User: The target is large ribosomal subunit protein uL14c from Helicosporidium sp. subsp. Simulium jonesii, and its site is a helical patch flanked by loops.

Target: MIQAQTILQVADNTGAKEIMCIRVLRGSSKKGARVGDIIVAVVKKTKKQTSVKKSEIVRAVIVRTRTTIHRANGMHLKFNENAAVLVTKELHPKGTRLFGPIPYECSEAGLNSIISLAPYII

Starting antibody Fv: VH: EVQLVQSGAEVKKPGESLKISCKGSGYTLTIYGIGWVRQMPGKGLEWMGIIYPVSGRIRYSPSFQGQVTISADKSITTAYLQWSSLKASDTAMYYCARQDPKGRLDYWGQGTLVTVSS VL: DIVMTQTPLSSPVTLGQPASISCRSSQSLGPEIGRLLLSWLQQRPGQPPRLLIYDGSNRASGVPDRFSGSGAGTDFTLKISRVEAEDVGVYYCMQYLSSPYTFGGGTKVEIK

Structure prediction before any mutation:
């Protein structure tokens, strides 16, 4: 589960590298945030020469977690990282490319604009 | 070939319960949801909600939340739309449609006409 | 909820002539070209809806090339280059950017 102070990798081409969760905006669980949930976060690391700046407050959608994801068909899925994609208030991606696999749970969370940029969906 | 086959037409009285079905076949059932769409006589289309195959999550349009129940069998090959107490205003054609991960309704069932009259 | 507004409500057309149907959304459905979260559906009399156009401009399988979709942001158009008798029916735009998914009110295409 993603909670305040959890560090996430940024899985888009915005230039942000790491963000830290401040709070959960739209969560599916009282214990914290999971894949498809929306958080407010602070940018902790960036690439050189990027429009997204260190210490900037951003909104992000969680796309991968180390916590196990349980599916109705009995499949269990987890990742070796916590990752997120930066979004606007309208939940549009801030980047133009996403990196790595995006779980179907993002589609089920109503994140169709994120799904449209996914390199592949698992 | 992709097929969505719905249960037959129903004639009911106000206050009766009803459960109609939609069986999907001919595609990868684990990646496509089954959405429900209402069409009142002479009117347009209204998205009612969906059952997703991966999580089994059900999402309702706010207009239909608490008015109907969407469900599926364990394998999510057959989806159901259910009323606990029908009203005359529930008279409509009800379609199921396959919803892809992006939200597109690409294949549609033949429809189930529900008539509620005293 | 995203409101979808269609015009005209009815479009009587002479066989072989073009038809144009407009749809407007209350908010942007995506960037230009190939990323619009918008579909066009056709409902022939007595039949279920059928997907014609997805993502704003892509024709679904088996849809003749006389159907084309265009638009960007909040304004979208479905065109039929030469209307045939089989094109009679009601056409709906649908947004799938956000739940609840919503439809335009429909445009009836008929032969005059």
């Amino acid at each position: 589960m993603i909670q305040a102070q959890t560090i996430l990798q940024v899985a888009d081409n915005t230039g942000a590298k790491e963000i830290m969760c401040i709070r959960v905006l739209r969560g599916s669980s009282k214990k914290g945030a999971r894949v498809g949930d929306i958080i407010v976060a602070v940018v902790k690391k960036t690439k050189k020469q990027t429009s997204v700046k260190k210490s900037e407050i951003v909104r992000a959608v969680i796309v991968r977690t180390r916590t196990t994801i349980h599916r109705a068909n009995g499949m269990h899925l987890k990742f070796n990282e916590n990752a997120a994609v930066l979004v606007t208030k309208e939940l549009h991606p801030k980047g133009t490319r996403l990196f790595g696999p995006i779980p179907y749970e993002c589609s089920e969370a109503g994140l169709n604009s994120i799904i449209s940029l996914a390199p592949y969906i698992i | 070939e992709v097929q969505l086959v719905q249960s037959g037409a129903e004639v009911k009285k106000p206050g009766e319960s009803l459960k109609i079905s939609c069986k999907g076949s001919g595609y990868t059932l684990t990646i496509y949801g089954i959405g429900w769409v209402r069409q009142m006589p002479g009117k347009g289309l209204e998205w009612m909600g969906i059952i997703y195959p991966v999580s089994g999550r059900i999402r309702y349009s706010p207009s239909f939340q608490g008015q109907v129940t969407i469900s599926a069998d364990k394998s999510i090959t057959t989806a159901y739309l259910q009323w606990s107490s029908l009203k005359a205003s529930d008279t409509a054609m009800y379609y199921c449609a396959r919803q892809d991960p992006k939200g597109r309704l690409d294949y549609w069932g033949q429809g189930t006409l529900v008539t509620v009259s005293s | 909820d995203i409101v979808m507004t269609q015009t005209p409500l009815s479009s009587p057309v002479t066989l072989g002539q073009p038809a144009s149907i407009s749809c407007r959304s209350s908010q942007s459905l995506g960037p230009e070209i190939g990323r619009l979260l918008l579909s066009w559906l056709q409902q022939r009399p007595g039949q279920p809806p059928r997907l014609l156009i997805y993502d704003g401009s892509n024709r679904a399988s088996g849809v003749p090339d006389r159907f084309s979709g265009s638009g960007a942001g909040t304004d979208f158009t479905l065109k039929i280059s030469r209307v045939e008798a089989e094109d009679v029916g009601v056409y709906y735009c649908m947004q799938y950017l956000s739940s609840p998914y919503t439809f335009g009110g429909g445009t009836k295409v008929e032969i005059k």

Reply: The site centres on target residues Y104 to L117, with H92 and I121 in loops. H: and L: mark the binder's heavy and light chains, each numbered sequentially; unprefixed residues are the target's. The structures are computed, so every binding effect is a prediction, not a measurement.

User: H:R57 grazes E108, L:S28 grazes H92, and L:Y101 hydrogen-bonds to N112. What's H:R57->E/L:S28->T/L:Y101->S likely to do to binding?

Reply: Nothing much, by prediction. The threonine hydrogen-bonds to H92, perhaps offsetting the contacts lost at the other two positions.

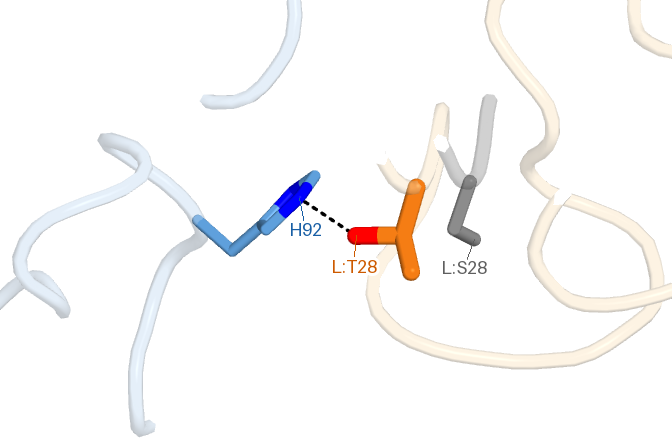
L:S28->T beside H92, with the old side chain gray, the new one orange and the target blue. Throughout, dashed lines are the polar contacts of just the one model drawn; the text counts only contacts that most of the models share.

User: H:Y52 rests on E108, L:L97 on H92, and H:K102 contacts N112 and S116. Can H:Y52->F/H:K102->R/L:L97->Y out-bind the starting design?

Reply: Yes, slightly, in the predictions, making it the current lead. The phenylalanine keeps E108, the arginine bonds to I115's backbone and reaches I121, and the tyrosine bonds to H92 and meets S113. No single substitution can take the credit.

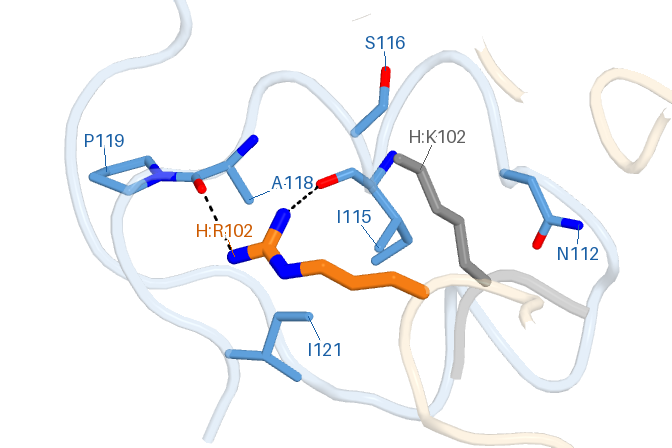
H:K102->R near N112, I115, S116 and I121.

User: H:R102 in CDR-H3 holds I115 and I121, while L:R35 in CDR-L1 skims T96, S116 and L117. Would I regret ordering H:R102->I/L:R35->M?

Reply: Probably; predicted binding gets far worse. No reliable bound arrangement emerges, so contacts can't explain why.

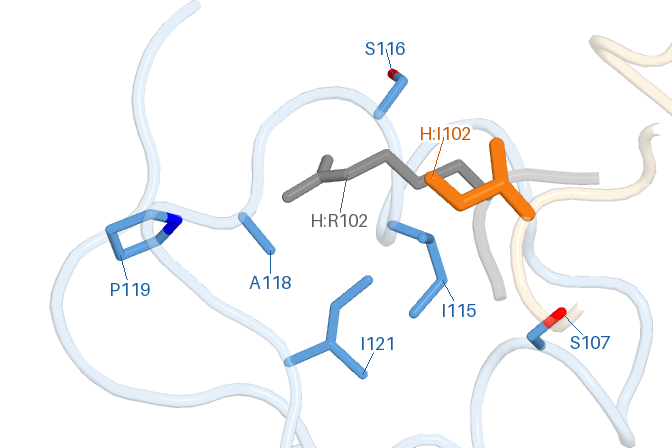
H:R102->I near I115, S116 and I121.

User: H:P101 bonds to S107 through its backbone. What happens when it and the lightly engaged L:R35 change, in H:P101->M/L:R35->F?

Reply: Predicted binding deteriorates sharply. Methionine meets Y104 and I121, and phenylalanine meets L117, but H:R102 loses I121. Both variants lacking L:R35 fare badly, suggesting its charge or polarity matters, though neither isolates it.

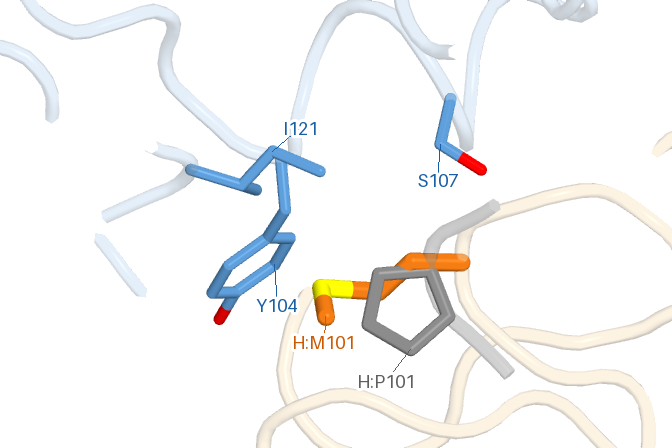
H:P101->M near Y104, S107 and I121.

User: H:D100 brushes S107, H:P101 bonds to it, and H:R102 holds I115 and I121. How would H:D100->E/H:P101->V/H:R102->K change the interaction?

Reply: No real change is expected. Glutamate stays peripheral, valine adds Y104 and keeps the S107 bond, and lysine's backbone bonds to N112. Preserved charges and new contacts may compensate for losing the arginine's grip.

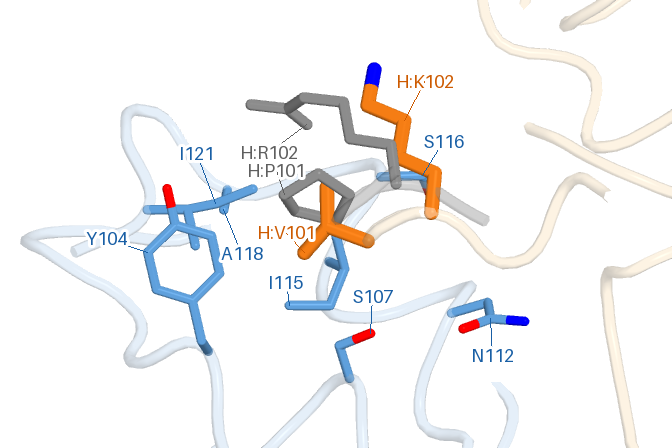
H:P101->V/H:R102->K near Y104, S107, N112 and I115.

User: L:Y97 in CDR-L3 lies against H92 and S113, hydrogen-bonding to the histidine. What's L:Y97->F likely to do?

Reply: Enhance predicted binding slightly, so this becomes the current lead. Phenylalanine keeps both packing contacts, suggesting the ring matters more than the hydroxyl.

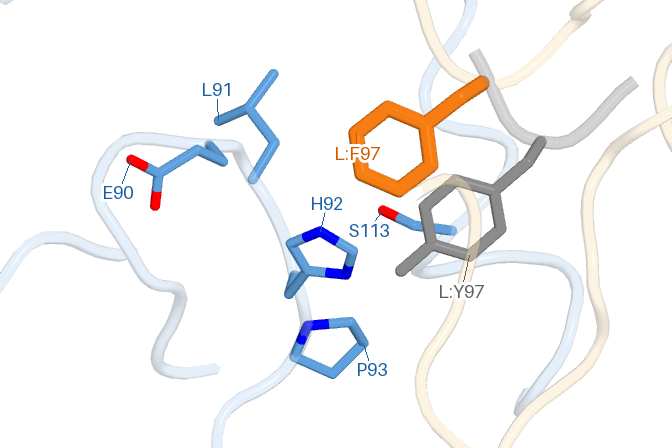
L:Y97->F near L91, H92 and S113.

User: H:V54 grazes A72, and L:F97 covers H92 and S113. Can H:V54->D/L:F97->Y out-bind the current lead?

Reply: No, it's a predicted tie. Aspartate only skims A72, N73 and Y104. The H92 hydrogen bond returns, perhaps merely repaying the cost of taking the hydroxyl out of water.

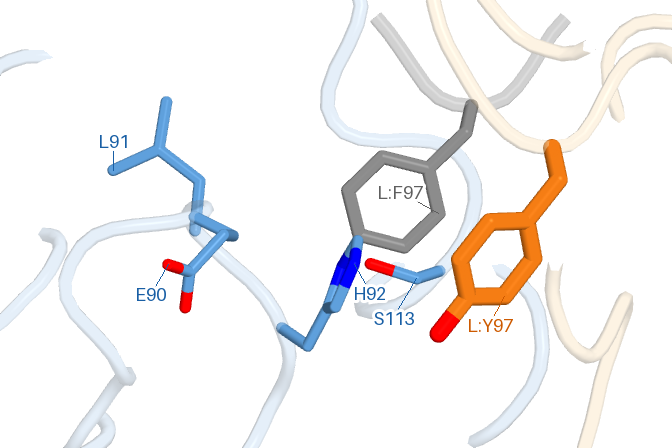
L:F97->Y near E90, H92 and S113.

User: H:R102 engages I115, and L:F97 sits on H92 and S113. Is H:R102->K/L:F97->E an order I'd regret?

Reply: Probably; computed binding is much worse, and the complex can't be placed with confidence. Lysine is tolerated in other variants, so suspicion falls on putting a charge where the ring packs.

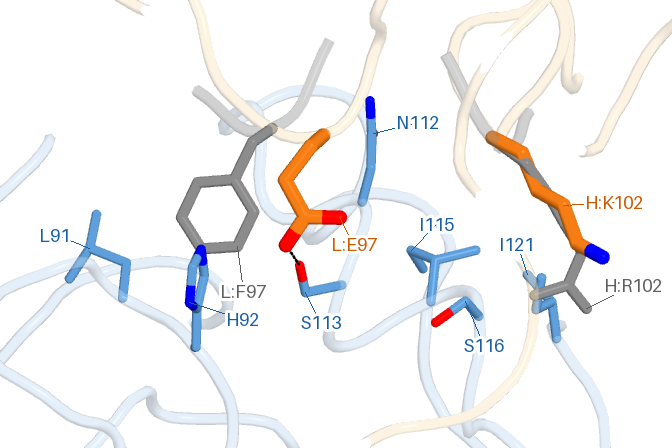
H:R102->K/L:F97->E near H92, N112, S113 and I115.

User: H:V54 in CDR-H2 has just that slight A72 contact. What happens with H:V54->D alone?

Reply: Predicted binding stays level. Aspartate hardly engages A72, N73 or Y104, and probably remains mostly in water.

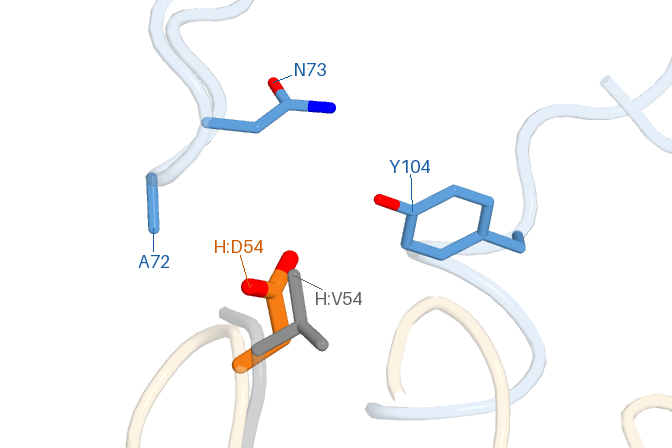
H:V54->D near A72, N73 and Y104.

User: In the same loop, H:R57 now lies against E108 and A109. How would H:R57->M change the interaction?

Reply: It's predicted to weaken it greatly. Methionine keeps E108 but loses A109. Losing positive charge beside E108 may hurt, yet glutamate here ties in the first trial, where the arginine is less engaged and other positions change too. Its value seems to depend on context.

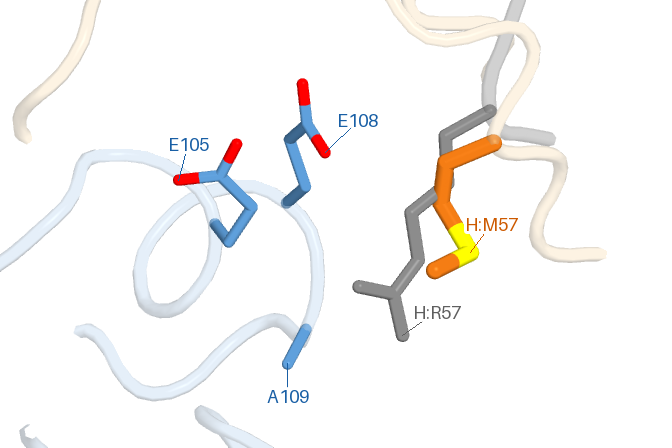
H:R57->M near E105, E108 and A109.

User: H:V54 brushes A72, and H:G103 in CDR-H3 brushes N112. What's H:V54->W/H:G103->Q likely to do?

Reply: Probably diminish binding, though that prediction is uncertain. Tryptophan covers R71, A72 and N73, and glutamine bonds to S107 and N112. But H:R59 loses A109 and L:L37 loses S113, so the bulk may disturb the fit.

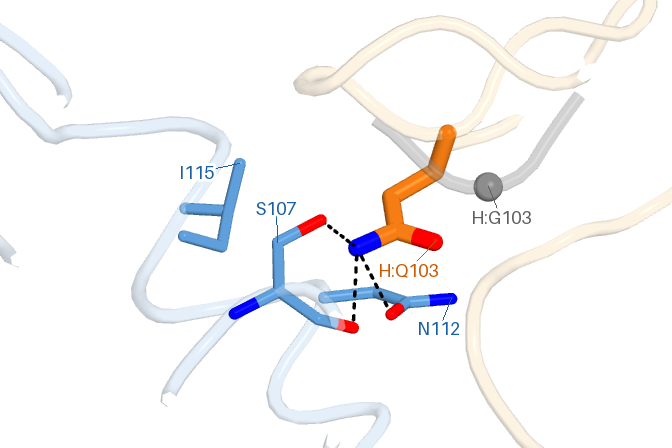
H:G103->Q near S107, N112 and I115.

User: L:Q27 in CDR-L1 just reaches E90. Can L:Q27->R out-bind the current lead?

Reply: No, it falls short in the predictions. Arginine bonds to H92, H:R57 gains a salt bridge to E108, and H:R59 loses A109. These contacts don't explain the decline.

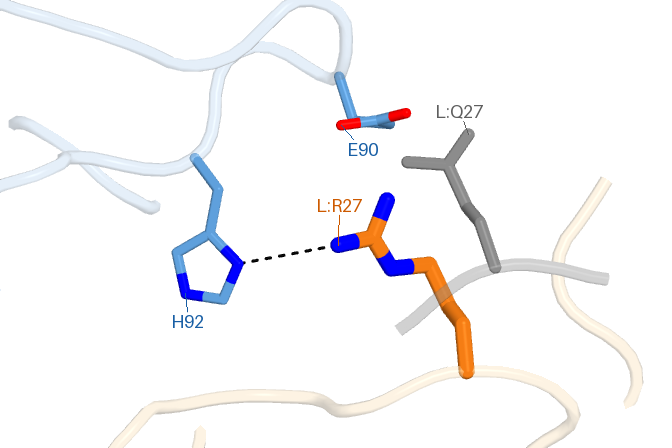
L:Q27->R near E90 and H92.

User: L:L36 has no lasting target contact, while L:F97 meets H92 and S113. Would I regret ordering L:L36->A/L:F97->Y?

Reply: Not really; modelled binding is about unchanged. Alanine also stays clear of the target and tyrosine keeps the ring contacts, which plausibly explains the tie.

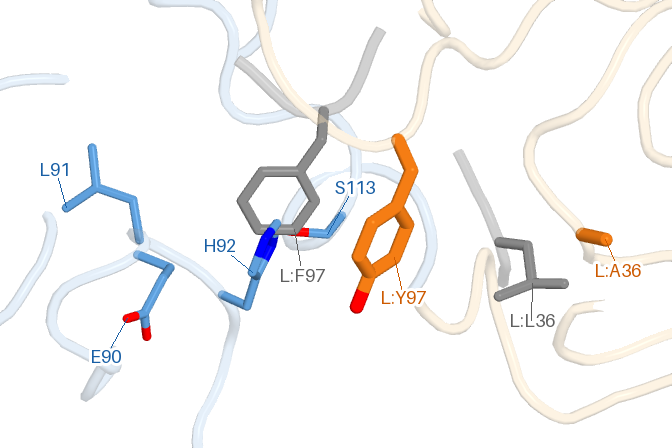
L:L36->A/L:F97->Y with H92 and S113.

User: H:I31 in CDR-H1 leans on Y104, and H:V54 grazes A72. What happens with H:I31->K/H:V54->D?

Reply: Predicted binding improves, and this becomes the current lead. Lysine keeps Y104 and aspartate stays peripheral, while H:R59 gains G110 and L:L37 gains S116. Since aspartate alone ties, lysine probably helps, by itself or through the pairing. Its long chain can lie along a ring while its charge stays hydrated.

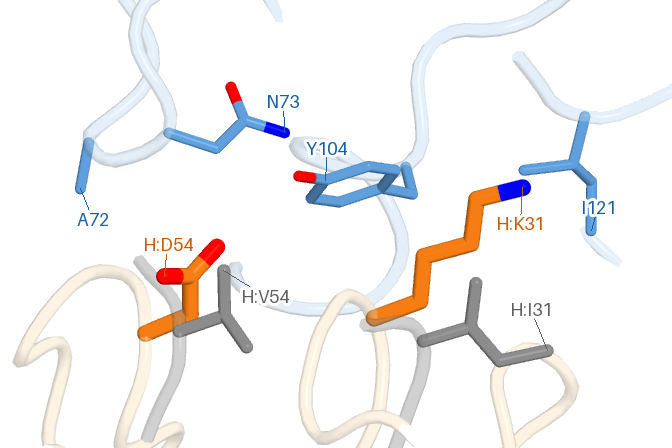
H:I31->K/H:V54->D near A72, N73 and Y104.

User: L:F97 still rests on H92 and S113. How would L:F97->Y change the interaction in this background?

Reply: It isn't expected to change it. Tyrosine keeps the same packing, and its hydroxyl apparently adds little.

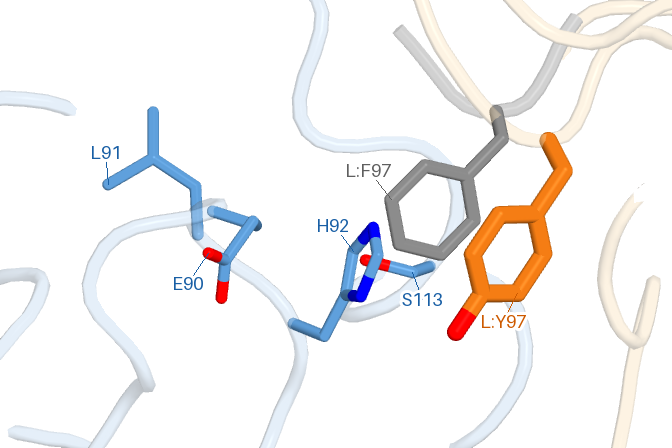
L:F97->Y near L91, H92 and S113.

User: Which design ranks best overall?

Reply: This one: VH: EVQLVQSGAEVKKPGESLKISCKGSGYTLTKYGIGWVRQMPGKGLEWMGIIFPDSGRIRYSPSFQGQVTISADKSITTAYLQWSSLKASDTAMYYCARQDPRGRLDYWGQGTLVTVSS VL: DIVMTQTPLSSPVTLGQPASISCRSSQSLGPEIGRLLLSWLQQRPGQPPRLLIYDGSNRASGVPDRFSGSGAGTDFTLKISRVEAEDVGVYYCMQYFSSPYTFGGGTKVEIK

It carries H:I31->K/H:Y52->F/H:V54->D/H:K102->R/L:L97->F. Its predicted binding is far better than the start's, with moderate confidence in the modelled interface.

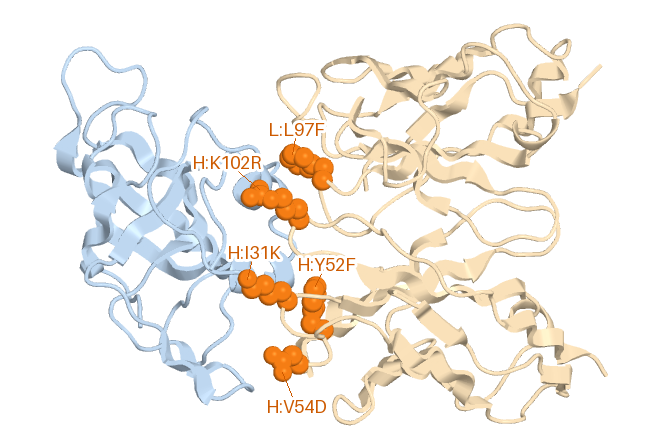
The final complex, with the target pale blue, the binder pale orange and the substituted side chains as orange spheres.

User: What does this target want from a binder?

Reply: The predictions favor surrounding E108 with an aromatic ring at H:F52, hydrogen bonds from H:S55 and H:R59, and arginine at H:R57. They favor lysine at H:K31 against Y104, tested only alongside H:D54, and an aromatic ring at L:F97 against H92 and S113, with tyrosine nearly equivalent.

Along the helical patch, H:P101's backbone bonds to S107, L:Y96 and L:Y101 bond to N112, and L:L37 supplies nonpolar packing. A long positive side chain suits H:R102 beside I115 and I121.

The predictions argue against H:R57->M and L:Q27->R. From combined substitutions only, they also discourage a hydrophobic replacement for L:R35 or H:R102, an acid replacing L:F97 and, less certainly, added bulk at H:D54 and H:G103 together. Extra contacts alone don't ensure better predicted binding.